Biochemist: The target is the Na+-translocating membrane potential-generating system MpsC domain-containing protein from Thermoanaerobacteraceae: MKGMLESKINEEMIKITKEAIGRGAEAAKTRICEDMIIVRLSKSLTHEERQIISTAEGKRLVKELRQLLDEILKPKFTEMIMRLTGCQVVGIYRDINPEKGEYVYLFILDKNLEEDLKSR

The starting nanobody, numbered sequentially rather than by an antibody scheme, is: QVQLVESGGGSVQAGGSLRLSCAASGKTSSIVVVGWFRQAPGKEREGVAALEIYLGKTYYADSVKGRFTVSLDNAKNTVYLQMNSLKPEDTALYYCAAAERVPKKPLAAEGYDYWGQGTQVTVSA

This is the structural model for those sequences.
Amino acid sequence: MKGMLESKINEEMIKITKEAIGRGAEAAKTRICEDMIIVRLSKSLTHEERQIISTAEGKRLVKELRQLLDEILKPKFTEMIMRLTGCQVVGIYRDINPEKGEYVYLFILDKNLEEDLKSR
Amino acid sequence: QVQLVESGGGSVQAGGSLRLSCAASGKTSSIVVVGWFRQAPGKEREGVAALEIYLGKTYYADSVKGRFTVSLDNAKNTVYLQMNSLKPEDTALYYCAAAERVPKKPLAAEGYDYWGQGTQVTVSA
């Protein structure tokens, strides 16, 4: 059951990126641990981003762009988590590694979802 | 848009079994909970069984616990209600329902977004 939910979250994360900002993530990997949902999202650099990423200024600009786009994505991801789990999201932490095209999200829930899934 | 079509209803003697099916079509990937409801003549519609698809939890009305089982065949986008040890009191029109959000009360109708047309189950003494 935990694996089915993790896979569904992966699918929804990818779908949301495609629908909201046009280019979908290539992969997502989700783990549910206690009251947390951890998602690693892979979205490769665009050709244009690759041309500039090797400079300090280019790296900064790519990270800033992706952070701004993430502000569009974050509330959509949060709603999806609440919709699928029936939990409230009480905290969100995220970071972006622009060189790797990787996003990390940590969703904090209002209950221990992992334990709820075991006690079925 | 999601469409739900029930089948498998019919007449059976008390103590018998029936399996209801609910075929889902359309944008079914948005559905996270499926439920079965029933309404007997002159009575209020009541929740019978529900399945949280990705959470894996099942819910049953006290009147059917141990006799009814809800299940899902993901490959066929089909939800089943296996009804064993049927009683005349189980006679009703049975509805399949689906929700895009996990409801607070899975056996309460107000949490469900989509409904089928219903299939009749009649249990003779």

Structural biologist: Every structure and effect on binding here is a computed prediction, not a measurement.

Biochemist: After L55V+R101I in the first round, how well does the nanobody bind?

Structural biologist: Probably far less well. In CDR2, Val55 keeps Leu55's packing on target Thr85 and Leu117 and adds a backbone hydrogen bond to Arg120. In CDR3, however, uncharged Ile101 loses Arg101's salt bridge to target Glu79 and only grazes Arg83. Binder Ser30 and Val102 also lose their hydrogen bonds to that arginine.

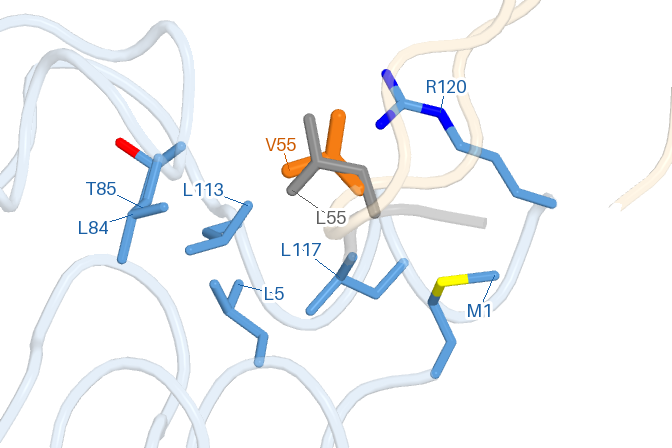
L55V near target Thr85, Leu117 and Arg120, with the old side chain gray, the new one orange and target residues blue. Throughout, dashed lines are the polar contacts of just the one model drawn; the description keeps to bonds found in a majority of the models.

Biochemist: Does E52S+Y54R give better affinity than the start?

Structural biologist: No, much poorer predicted affinity, with no reliable pose. The CDR2 mutations remove Glu52's salt bridge to target Arg120 and Tyr54's ring from target Met4, Leu5 and Lys8. Arginine plausibly suits that greasy, lysine-flanked patch poorly.

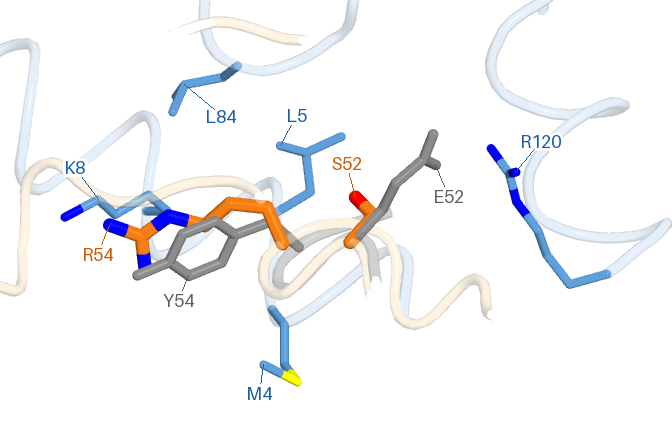
E52S+Y54R overlaid on the earlier pose, with target Met4, Leu5, Lys8 and Arg120.

Biochemist: Would switching to Y54E+E100Y improve our hit?

Structural biologist: No, a large predicted setback. Glutamate might pair with target Lys8, but offers Met4 and Leu5 little nonpolar surface. Binder Glu100 hydrogen-bonds to target Arg83 through backbone, and what Tyr100 does is unclear, since the pose is uncertain.

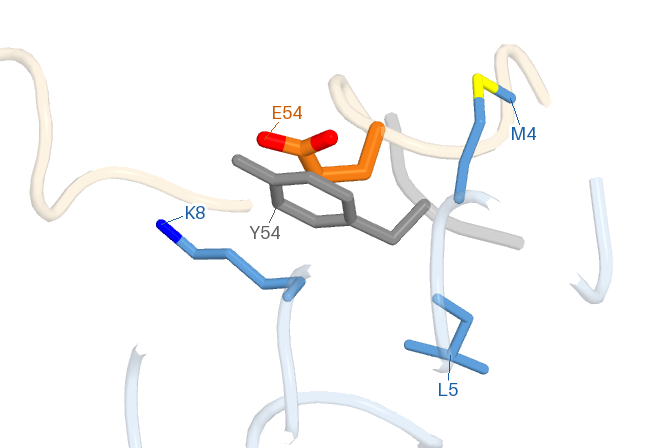
Y54E beside target Met4, Leu5 and Lys8.

Biochemist: Is S29I+L55V+V102K beneficial, detrimental or neutral?

Structural biologist: Strongly detrimental in the model, which finds no convincing placement. Ser29 in CDR1 normally makes a backbone hydrogen bond to target Lys8, and Leu55 packs on target Thr85 and Leu117. Val102 pairs backbone to backbone with target Arg83, where a lysine might bring repulsion.

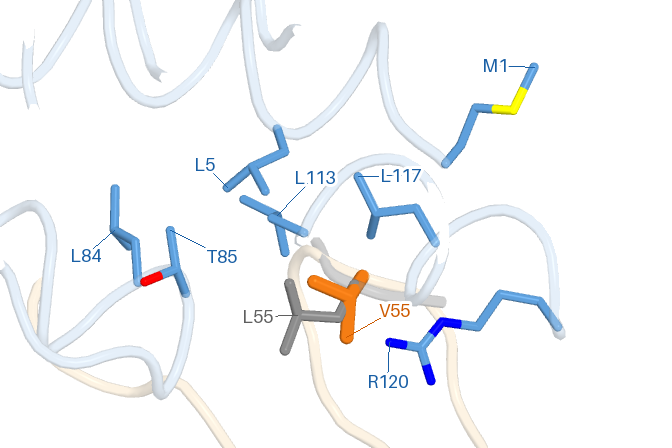
L55V among target Thr85, Leu113 and Leu117.

Biochemist: Which way does binding move with Y54W+V102S?

Structural biologist: Sharply downward, by prediction, leaving no trustworthy pose. Tryptophan may be too bulky for Tyr54's place on target Met4 and Leu5, while serine has less nonpolar surface than Val102 to lay against target Gly86.

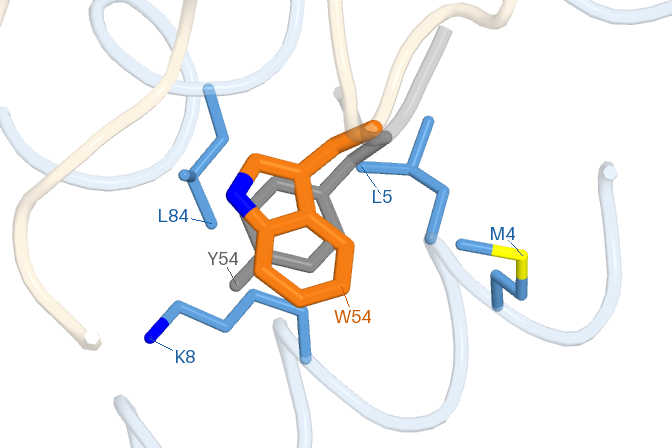
Y54W with target Met4, Leu5, Lys8 and Leu84.

Biochemist: How well does the nanobody bind after Y54F+L55F+E100Y?

Structural biologist: Probably much less well, and its placement is uncertain. Phe54 lacks only tyrosine's hydroxyl, but Phe55 and Tyr100 both add bulk at contact positions, so this cannot show that the hydroxyl matters.

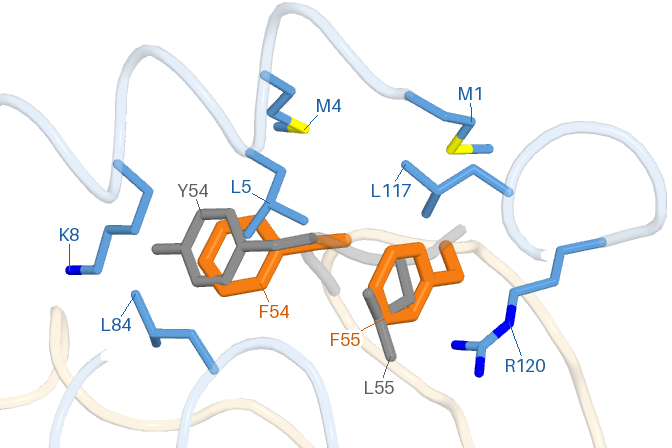
Y54F and L55F near target Met4, Leu5, Lys8 and Leu117.

Biochemist: Does G56T+K57Y+V102I raise affinity?

Structural biologist: No, predicted affinity is poorer. Thr56 loses Gly56's faint touch on target Met1. Tyr57 packs on target Arg120 as Lys57 does, without the like-charge pairing. But Ile102 loses Val102's backbone bond to target Arg83, and binder Glu100 and Arg101 let go of it too, suggesting that CDR3 sits less snugly.

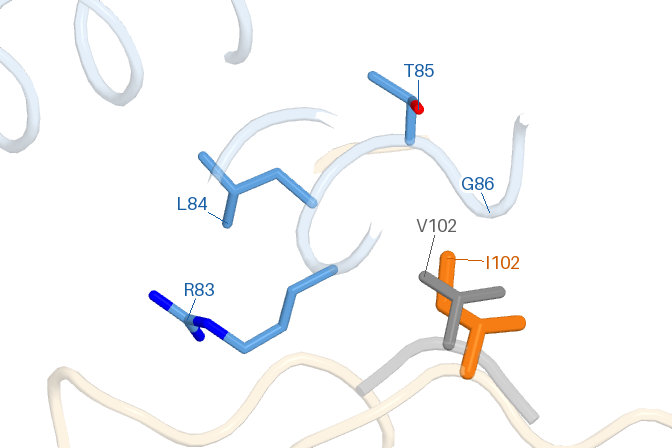
V102I alongside target Arg83, Leu84, Thr85 and Gly86.

Biochemist: Would V33Q+V34M+E52I improve our hit?

Structural biologist: Yes, a predicted improvement, and it becomes the working design. Ile52 gives up Glu52's salt bridge to target Arg120 and just brushes Leu84. Binder Val32 and Tyr54 now pack on that leucine, and Leu55 reaches target Leu113, though Ser30 and Glu100 lose their bonds to target Arg83. Better nonpolar packing may outweigh those losses. Binder positions 33 and 34 make no steady contact before or after, and the credit cannot be divided.

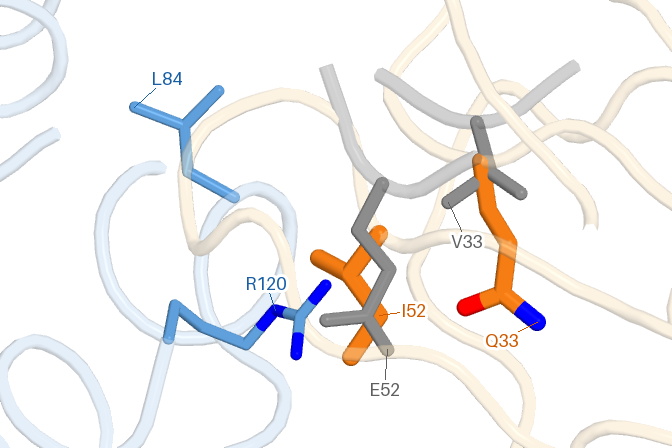
E52I and V33Q with target Leu84 and Arg120.

Biochemist: Which label fits Y54H+G56N+R101G: beneficial, detrimental or neutral?

Structural biologist: Predicted to be highly detrimental, with no dependable pose. Histidine is smaller and more polar than Tyr54, and Gly101 cannot reach target Glu79. Asn56 may also constrain a backbone that, as glycine, hydrogen-bonds to target Arg120.

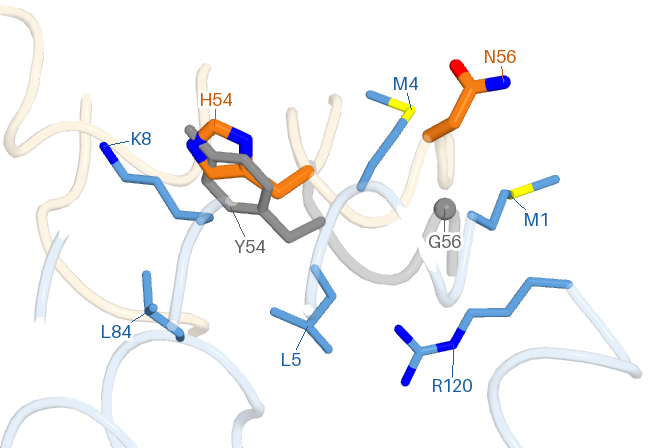
Y54H and G56N near target Met4, Leu5, Leu84 and Arg120.

Biochemist: Where does S30P+I52Q+R101T take binding?

Structural biologist: Far downward in the prediction. Binder Pro30 and Glu100 gain backbone bonds to target Arg83, and Thr101 still packs there. But the salt bridge to target Glu79 goes, as does one from binder Lys57 to target Asp116, and Gln52 loses touch with target Leu84. Extra backbone bonds apparently don't compensate.

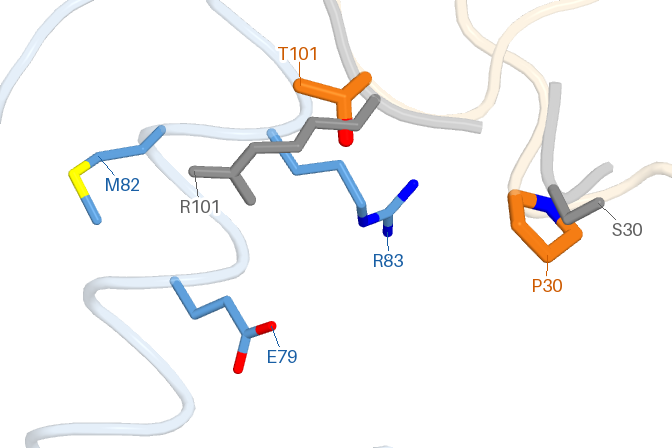
R101T and S30P with target Glu79, Met82 and Arg83.

Biochemist: After S30D+V32A, how well does it bind?

Structural biologist: Probably better, so both CDR1 mutations join the working design. Where Ser30 only skims target Arg83, Asp30 makes a backbone hydrogen bond, and binder Glu100 regains its own. Ala32 packs on target Leu84 as valine does. The smaller side chain may let the loop settle, and an acid suits these basic surroundings, but neither is tried alone.

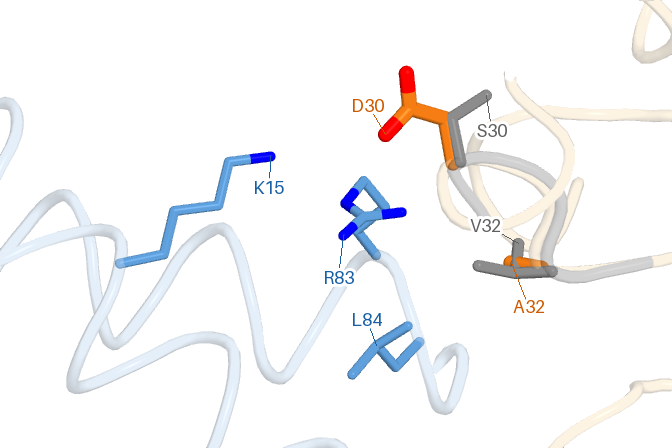
S30D and V32A beside target Lys15, Arg83 and Leu84.

Biochemist: Does Y54G+K104G+P106N give better affinity than the working design?

Structural biologist: No, far poorer expected affinity, and no settled pose. Glycine removes the whole ring from target Met4, Leu5, Lys8 and Leu84. Binder Lys104 and Pro106 have no lasting target contacts, though they could shape CDR3.

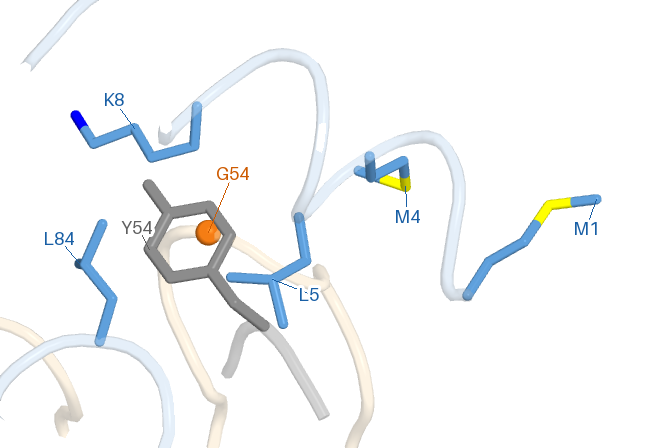
Y54G with target Met4, Leu5, Lys8 and Leu84.

Biochemist: Would moving to Y54W+R101F improve our hit?

Structural biologist: No, the model shows a major setback, and the pose shifts. Trp54 keeps target Leu5, reaches Met1 and Leu117 and hydrogen-bonds to Leu84's backbone, but leaves Met4 and Lys8. Phe101 packs on target Glu12, Arg83 and Leu84 without the Glu79 salt bridge. Binder Ser29 and Asp30 lose their backbone bonds, so the new contacts seem to cost the original fit.

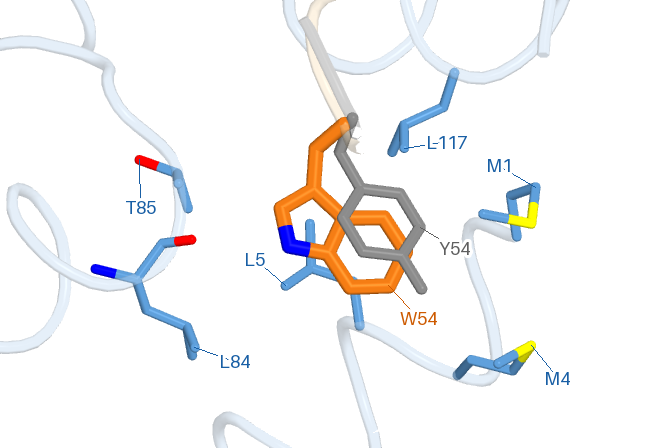
Y54W with target Met1, Leu5, Leu84 and Leu117, the old binder overlaid on the new pose.

Biochemist: Is S29P+L55Y beneficial, detrimental or neutral?

Structural biologist: Very detrimental, as computed. Tyr55 keeps leucine's packing, adds target Leu5 and hydrogen-bonds to Thr85's backbone and Asp116. However, Pro29 loses Ser29's bond to target Lys8, and binder Asp30 and Glu100 lose their backbone bonds to target Arg83. Asp30 instead forms salt bridges with both, but nears the target's like-charged Glu12. Proline, being rigid and lacking an amide hydrogen, may upset CDR1.

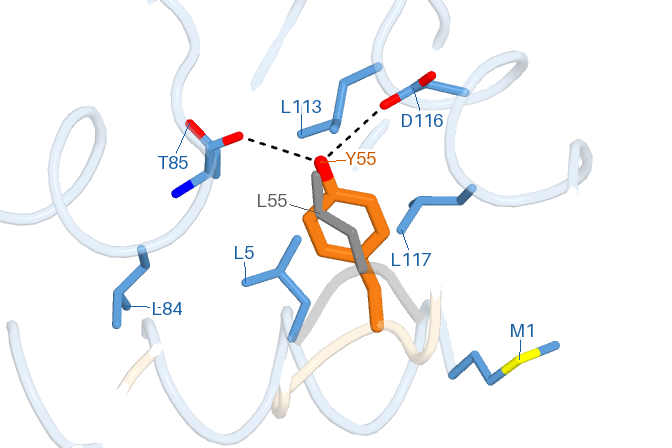
L55Y among target Leu5, Thr85, Leu113, Asp116 and Leu117.

Biochemist: Which direction does binding go with D30Y+Y54R+G56M?

Structural biologist: Steeply downward, the model suggests, with no credible pose. Arginine again replaces the ring on the target's nonpolar patch. Tyr30 and Met56 add bulk where the binder makes backbone bonds to target Arg83 and Arg120, so any of the three could be responsible.

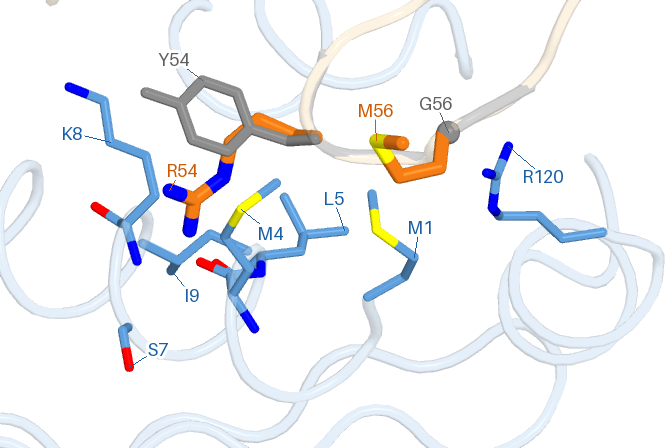
Y54R and G56M overlaid on the earlier pose, near target Met4, Leu5, Lys8 and Arg120.

Biochemist: How well does it bind with I53L+K57R+V102T?

Structural biologist: Probably far less well, with its placement unresolved. Binder Ile53 only grazes target Met1 and Met4, and arginine could in principle keep Lys57's salt bridge to target Asp116. Threonine adds polarity where Val102 packs on target Thr85 and Gly86, but the contacts don't explain so large a drop.

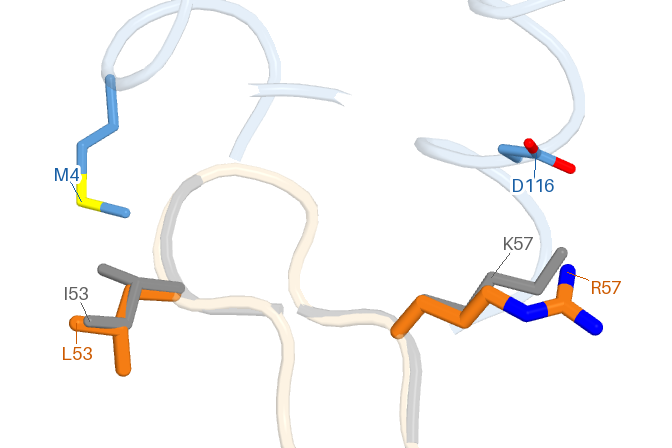
K57R and I53L overlaid on the earlier pose, with target Met4 and Asp116.

Biochemist: Does I52A+K57Y+G111N improve affinity?

Structural biologist: Yes, predicted affinity is better, and all three are kept. Tyr57 trades lysine's salt bridge for packing across target Asp116, Leu117 and Arg120, a surface that may suit a broad ring. Ala52 gives up light contacts with target Leu84 and Thr85, binder Leu55 leaves target Leu113, and binder position 111 stays out of steady contact. K57Y also appears in an earlier losing variant, so its partners or background evidently matter.

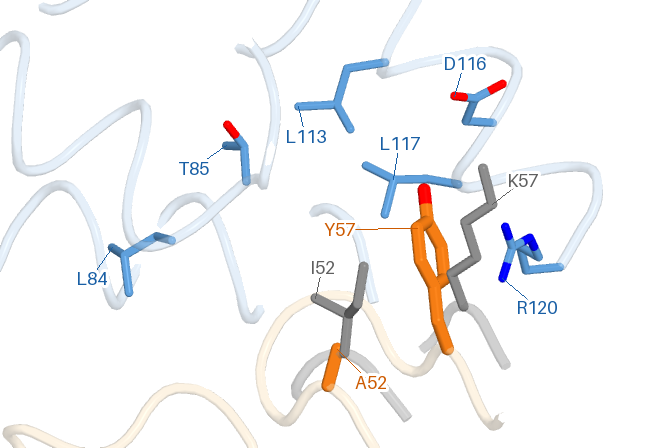
K57Y and I52A with target Leu84, Asp116, Leu117 and Arg120.

Biochemist: Which design is best overall?

Structural biologist: That one, predicted to bind far better than the start, with a confidently modelled interface. It carries S30D+V32A+V33Q+V34M+E52A+K57Y+G111N: QVQLVESGGGSVQAGGSLRLSCAASGKTSDIAQMGWFRQAPGKEREGVAALAIYLGYTYYADSVKGRFTVSLDNAKNTVYLQMNSLKPEDTALYYCAAAERVPKKPLAAENYDYWGQGTQVTVSA

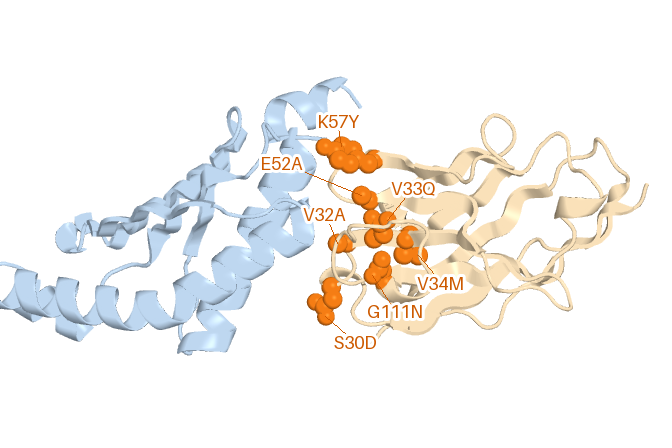
The final complex, target pale blue and binder pale orange, with side chains that differ from the start as orange spheres.

Biochemist: What does this target want from a binder?

Structural biologist: The predictions favor nonpolar packing from CDR2: Tyr54 on target Met4, Leu5, Lys8 and Leu84, Leu55 on Thr85 and Leu117, and Tyr57 across Asp116, Leu117 and Arg120. Binder position 52 needs no salt bridge, and alanine serves there and at 32.

Around target Arg83, they favor backbone hydrogen bonds from binder Asp30, Glu100 and compact Val102. Binder Arg101 supplies a positive charge for target Glu79, Asp30 a negative one for target Lys15, and Ser29 a backbone bond to target Lys8.

They argue against replacing binder Ser29, Tyr54, Leu55, Gly56, Glu100, Arg101 or Val102, though those mutations always come in combinations, so individual blame is uncertain. Above all, they disfavor adding contacts at the expense of the Tyr54 packing or the hold on target Glu79 and Arg83.